Client: The target is a SnoaL-like domain-containing protein from Gammaproteobacteria.

Target sequence: MAFTEQEKLTIEIIDKQLDAYNNRDIEAFAATYHDDVEIHAFPGGLQYQGKDELIKRYGAKFSSLVYLNATSLNRIVNGSYLIDKERACSASETPENIETDVVVIASYQVEDGLIKRVCFMRD

Starting antibody Fv: VH: EVQLVQSGAEVKKPGSSVKVSCKASGGTFRKLTISWVRQAPGQGLEWMGGIIPKYGFSNYAQKFQGRVTITADESTSTAYMELSSLRSEDTAVYYCARDFYVDPVLDSWGQGTLVTVSS VL: NFMLTQPHSVSESPGKTVTISCTRSSGSFPNPRMYWYQQRPGSAPTTVIYRGNIRPSGVPDRFSGSIDSSSNSASLTISGLKTEDEADYYCQSHYPSRPTLVFGGGTKLTVL

The two are predicted to dock like this:
């Protein structure tokens, strides 16, 4: 089924965000988010808000790793909403020794071409 | 070191199906990611799809969606690629290859399986 | 979806340097998500460059990879060419978000 023009833009910004994440590029990563972005969990609700806190948390994560990759295994797109079943792998010492290999559900709401809300669901 | 050994060459008629096996050794099969790539005579490499046994996840190139099924059997450390509704243009060498973790670099390749589709 | 475009063939003399290009048709070139494979006639491909510029063990240091964002392209450079380097070379990339691989059309390298 073909995506609408709005949905193509939603996909584009999420893929740009994932590319920045996978390159551990905090500047490019932060640039895909609204200044007042909300990060939620389900269960758990709002975890934190604001780009300053996002940069602090992801900046620390990126600097602690030598390998990081998130891949969308399955994706649902509806207008400004995108939901990924996301495989995330990371290593802190060598890229050959993957220490974390998990799947999370990451849902996104895009507003004005930037990520406004994220909700993570972890098992 | 992971080694991949594929099933032997096959000759098939148009409209039939083929199922190629890829047995892995020298690693933990559940942790592997296996891709299938084909190469028609004199042509380039073409990705068909892949499987992540740990998560029971298969993904297919759009061109093959609906005709290809990729599966894995953890008990025998074997991945399978089945292509249905065969046509003459499906004549190719079919390779399985191991992806390096989630970052898909194909660093261990099977020896290839020639599938010839002729009447 | 995007395509990766390579020249059909390149040739160069032993001892010289050759560069094989790989251009992405749309979007930003995913860095370092660039891979190069060598395929000799009758053989399965082997990896010569992964993650843009890393050589697997056993690959000579005369093989190098680079990415040029301004031209939305990647390059494989082989210096000190040897007759054994005569092969087909494929670039490969993927979408950052999906386990979907894209191969270039391949380049035949002739060493004369």

Consultant: All structures and binding effects here are computed predictions that only experiments could confirm.

Client: Numbering each chain sequentially, what does heavy-chain Ile52→Leu do?

Consultant: It scores far below the start. Ile52, in CDR-H2, rests against target Arg87, and with leucine no reliable complex emerges. Both are hydrophobic and equal in size, so isoleucine's branching near the backbone probably matters.

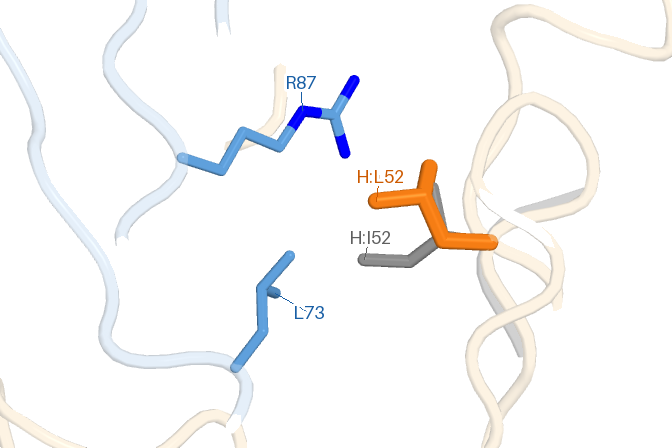
Heavy-chain Ile52→Leu near target Leu73 and Arg87, with the old side chain gray, the new one orange and target residues blue. Here and below, any dashes link polar atoms that lie close in one sampled model; some don't hold up in repeat predictions, and the text doesn't count them.

Client: What about heavy-chain Phe57→Pro and Asp103→Tyr with light-chain Arg33→Tyr and Ser97→Arg?

Consultant: They are predicted to impair binding severely. Originally, the heavy-chain pair touches target Leu73 and Tyr67, while the light-chain pair hydrogen-bonds to target Asn22, Asn69 and Asp15. This design cannot be placed confidently, so no single replacement takes the blame.

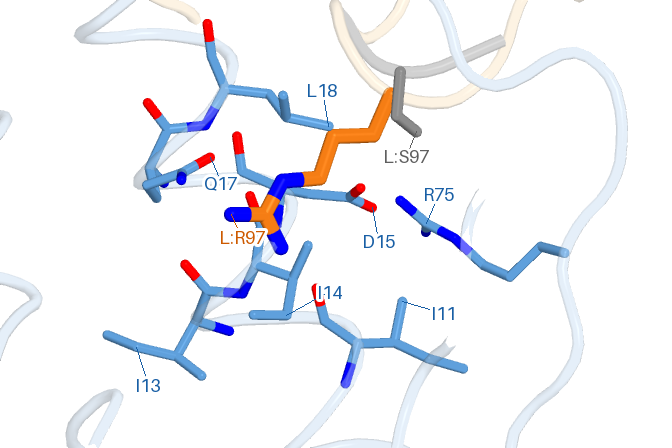
Light-chain Ser97→Arg, overlaid on the earlier pose, near target Asp15, Leu18 and Arg75.

Client: And heavy-chain Tyr55→His with light-chain Ser97→Thr, Arg98→Gln and Pro99→Gln?

Consultant: That design is inferior to the start by the score. Heavy-chain His55 keeps tyrosine's hydrogen bond to the side chain of target Asp101, but not to its backbone. In CDR-L3, Gln99 reaches target Leu73, while Thr97 meets target Arg75 and gives up serine's bond to target Asp15, a possible cost.

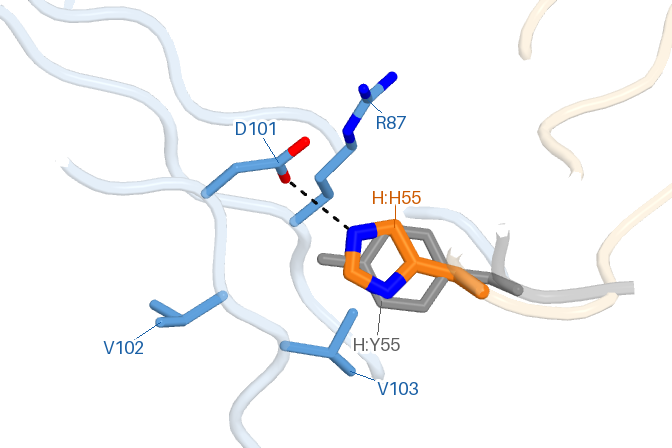
Heavy-chain Tyr55→His beside target Arg87, Asp101, Val102 and Val103.

Client: How do heavy-chain Ile52→Gln and Lys54→Asn fare with light-chain Ser97→Gln and Pro99→Arg?

Consultant: They score far below the start, with no dependable pose. The original residues supply nonpolar contact with target Arg87 and Thr71 and hydrogen bonds to target Asp101 and Asp15; disturbing any could contribute.

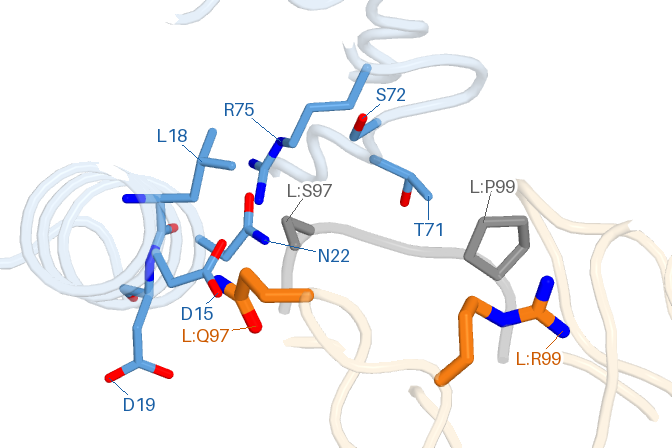
Light-chain Ser97→Gln and Pro99→Arg near target Asp15, Thr71 and Arg75.

Client: What does heavy-chain Thr33→Asp do alone?

Consultant: It is predicted to improve binding and becomes the running best. In CDR-H1, threonine's hydrogen bond to target Arg87 becomes a salt bridge. Pairing opposite charges apparently outweighs the lost contact between heavy-chain Val102 and that arginine.

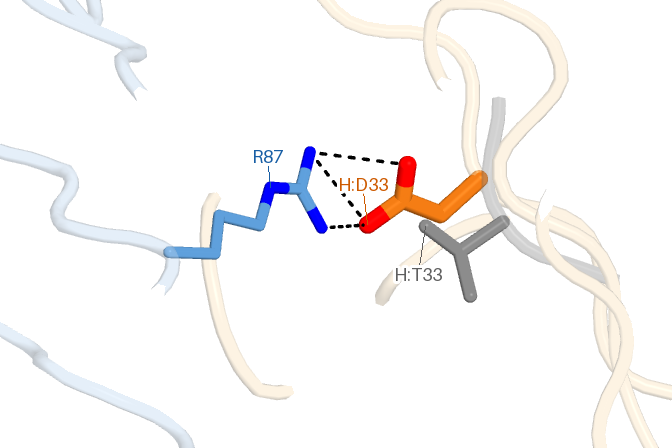
Heavy-chain Thr33→Asp beside target Arg87.

Client: Suppose we add heavy-chain Tyr55→His and light-chain Phe29→Ile, Asn31→Ser and Ile54→Asn.

Consultant: The design scores level with the running best. Histidine forfeits tyrosine's bonds to the target backbone, light-chain residue 29 leaves target Asp15, and Ser31 nearby only grazes target Asn23. Light-chain position 54 stays uninvolved. A new backbone bond from heavy-chain Asp103 to target Tyr67 may compensate. Nothing is carried forward.

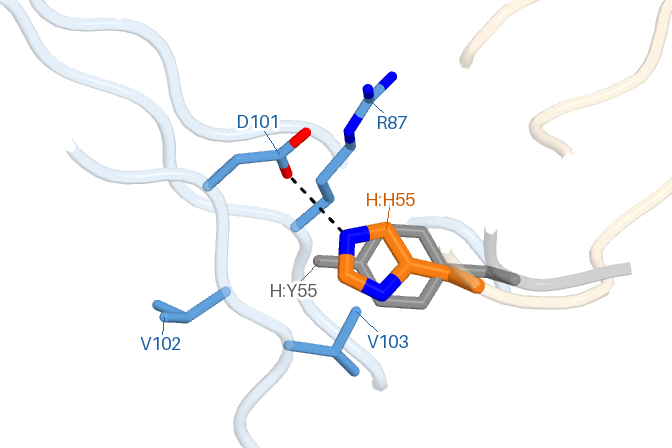
Heavy-chain Tyr55→His among target Arg87, Asp101, Val102 and Val103.

Client: And light-chain Phe29→Ile by itself?

Consultant: It is predicted to be harmless, but brings no gain and is not kept. Phenylalanine's contact with target Asp15 seems dispensable, or is offset as light-chain Arg33 bonds to the backbone of target Leu68 and light-chain Pro99 reaches target Leu73.

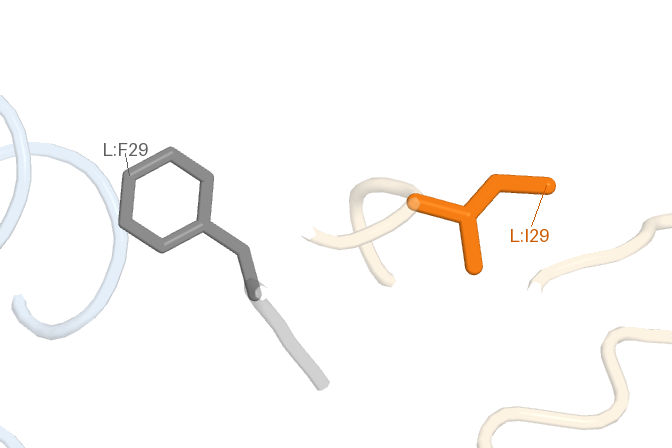
Light-chain Phe29→Ile, with the old binder overlaid on the new pose and no target residue close enough to draw.

Client: What about heavy-chain Tyr55→His and Tyr101→Arg with light-chain Met34→Leu and Pro96→Ser?

Consultant: This design is superior by the score, and all four replacements join the running best. Light-chain Pro96 only brushes the target, whereas Ser96 bonds through its backbone to target Asn22. Target Asp15 trades its hydrogen bond with light-chain Ser97 for a salt bridge with light-chain Arg98. Heavy-chain His55 still holds target Asp101, while heavy-chain Arg101 loses the bond to target Tyr67 and light-chain Leu34 makes no lasting contact. Removing proline may let CDR-L3 settle better, though that replacement is not isolated.

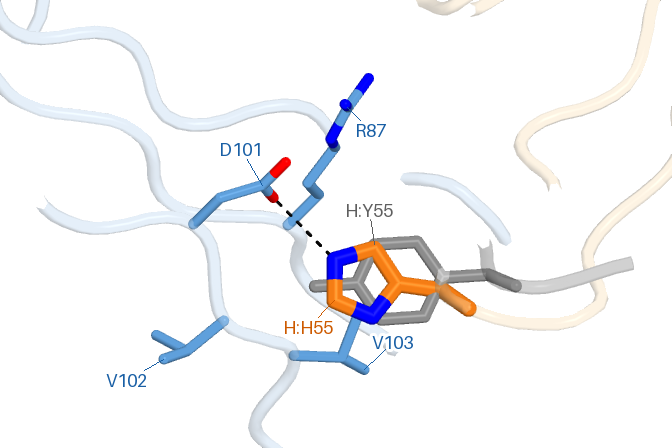
Heavy-chain Tyr55→His next to target Arg87, Asp101, Val102 and Val103.

Client: How about heavy-chain Asp33→Glu and Phe57→Arg with light-chain Asn31→Gln and Arg98→Tyr?

Consultant: They are predicted to be very harmful, and no trustworthy pose remains. The binder's salt-bridge partners for target Arg87 and Asp15 both change, and a charge replaces the ring against hydrophobic target Leu73. Each is a plausible cause.

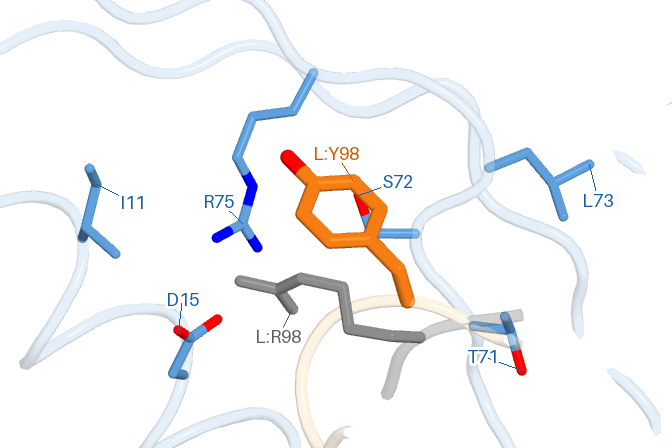
Light-chain Arg98→Tyr, overlaid on the earlier pose, near target Asp15, Thr71 and Arg75.

Client: And heavy-chain Ile52→Trp, His55→Leu and Val102→Lys with light-chain Arg33→Tyr?

Consultant: That scores far below the running best. Without a credible complex, the reasons are guesses: tryptophan may crowd target Arg87, leucine's side chain cannot hydrogen-bond to target Asp101, and lysine brings charge where valine nestles against target Tyr67, Cys89 and Ile98.

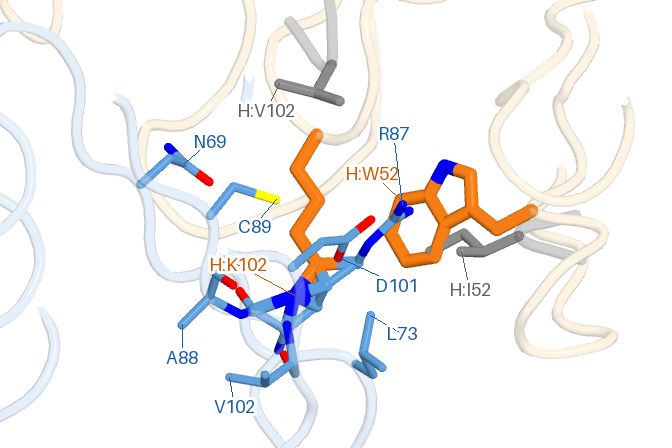
Heavy-chain Val102→Lys and Ile52→Trp near target Leu73, Arg87 and Cys89.

Client: What happens with heavy-chain Pro53→Ile, Val102→Pro and Asp103→Glu plus light-chain Asn31→Ala?

Consultant: Together they are predicted to be helpful, giving a new running best. In CDR-H3, Pro102 keeps valine's contact with target Tyr67, adds a backbone hydrogen bond to it, and meets target Pro95 instead of Cys89 and Ile98. The other three new residues make no persistent contact. Proline may steady the loop enough to offset heavy-chain Arg101 approaching the likewise positive target Arg87, but the credit belongs to the group.

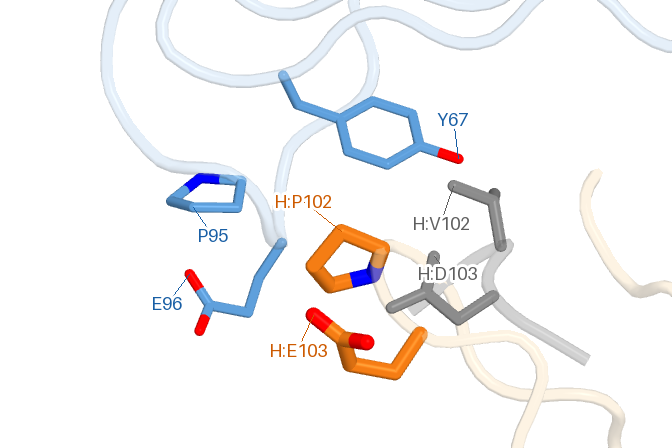
Heavy-chain Val102→Pro and Asp103→Glu near target Tyr67, Pro95 and Glu96, with the old binder overlaid on the new pose.

Client: What of heavy-chain Phe57→His with light-chain Ser96→Leu, Ser97→His and Pro99→Leu?

Consultant: The design scores below the running best. The old contacts persist, and light-chain Leu96 and His97 even add some with target Asp19, so the contacts do not explain the drop.

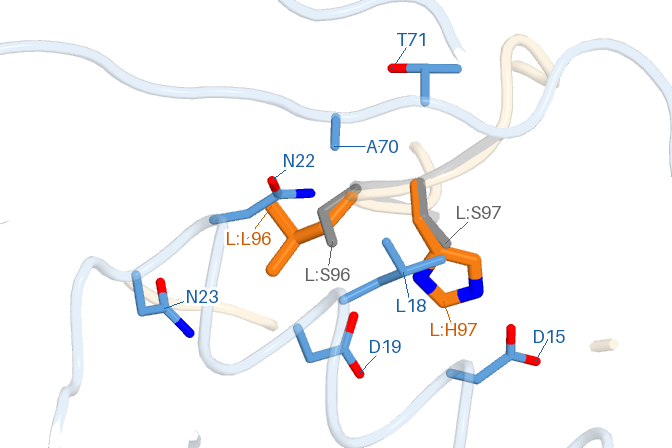
Light-chain Ser97→His and Ser96→Leu near target Asp15, Leu18, Asp19 and Asn22.

Client: And light-chain Phe29→Ile, Arg33→Asn, Arg98→Ser and Leu101→Ile?

Consultant: They are predicted to impair binding. The salt bridge from light-chain Arg98 to target Asp15 disappears, as do the links from light-chain Ser96 to target Asn69 and light-chain Pro99 to target Leu73. These losses probably outweigh any relief from removing a positive charge near target Arg75.

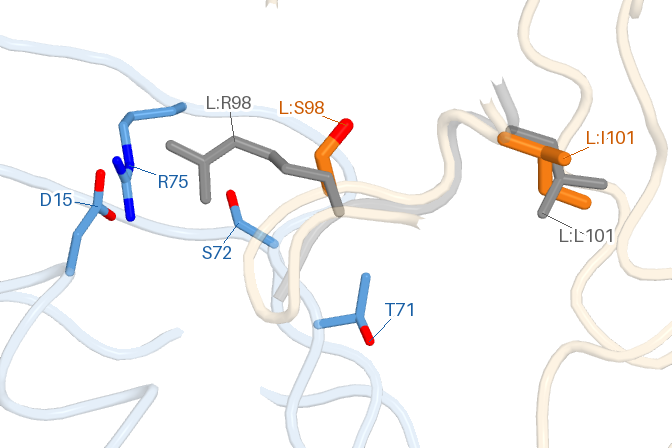
Light-chain Arg98→Ser and Leu101→Ile with target Asp15, Thr71, Ser72 and Arg75.

Client: How do heavy-chain Asp33→Glu, Ile52→Val, Phe100→Leu and Arg101→Leu fare?

Consultant: That design is far inferior to the running best by the score. Heavy-chain Glu33 and Val52 still engage target Arg87, and heavy-chain Leu101 still touches target Ile98. Losing a faint contact with target Glu96, and light-chain Pro99's with target Leu73, hardly explains so large a fall.

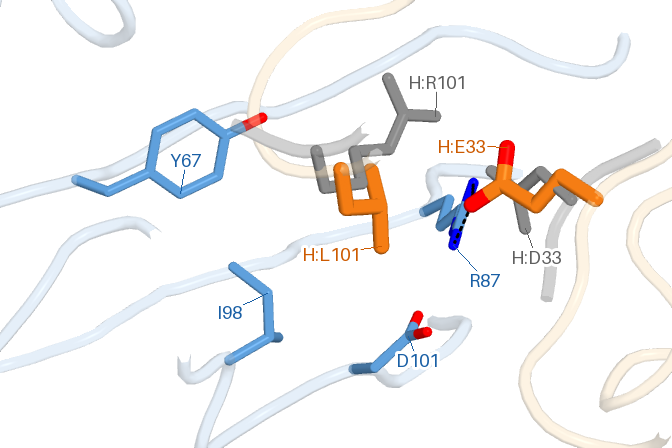
Heavy-chain Arg101→Leu and Asp33→Glu near target Tyr67, Arg87, Ile98 and Asp101.

Client: Which design is best overall?

Consultant: The one combining heavy-chain Thr33→Asp, Pro53→Ile, Tyr55→His, Tyr101→Arg, Val102→Pro and Asp103→Glu with light-chain Asn31→Ala, Met34→Leu and Pro96→Ser. It scores far above the start, with a confidently predicted interface.

Its sequence: VH: EVQLVQSGAEVKKPGSSVKVSCKASGGTFRKLDISWVRQAPGQGLEWMGGIIIKHGFSNYAQKFQGRVTITADESTSTAYMELSSLRSEDTAVYYCARDFRPEPVLDSWGQGTLVTVSS VL: NFMLTQPHSVSESPGKTVTISCTRSSGSFPAPRLYWYQQRPGSAPTTVIYRGNIRPSGVPDRFSGSIDSSSNSASLTISGLKTEDEADYYCQSHYSSRPTLVFGGGTKLTVL

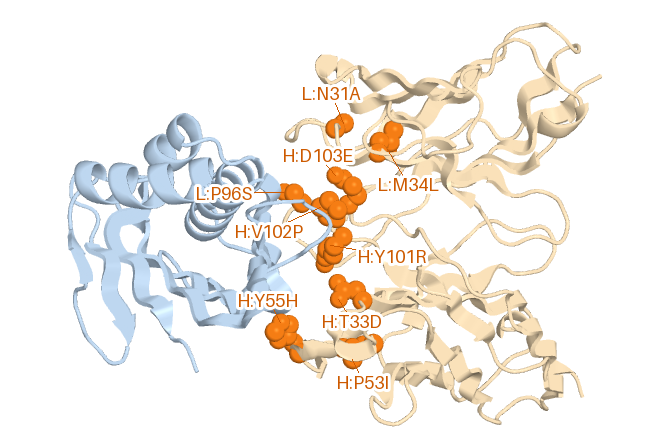
The final complex, with the target pale blue, the binder pale orange and side chains that differ from the start as orange spheres.

Client: So what does this target want from a binder?

Consultant: On the heavy chain, the predictions favor Asp33 and Ile52 against target Arg87, both supported by single replacements. The best design also uses Lys54 and His55 to hydrogen-bond with target Asp101, aromatic Phe57 against target Leu73, and compact Pro102 against target Tyr67.

On the light chain, they favor small Ser96 and Ser97, whose backbones bond to target Asn22, Asn69 and Ser72, positive Arg98 opposite target Asp15, and Pro99 against target Thr71 and Leu73. These preferences rest on grouped replacements and are less certain.

They disfavor leucine at heavy-chain position 52, and combinations that lengthen heavy-chain Asp33, remove light-chain Arg98, put charges on hydrophobic patches or enlarge the CDR-L3 serines, even when contacts are gained.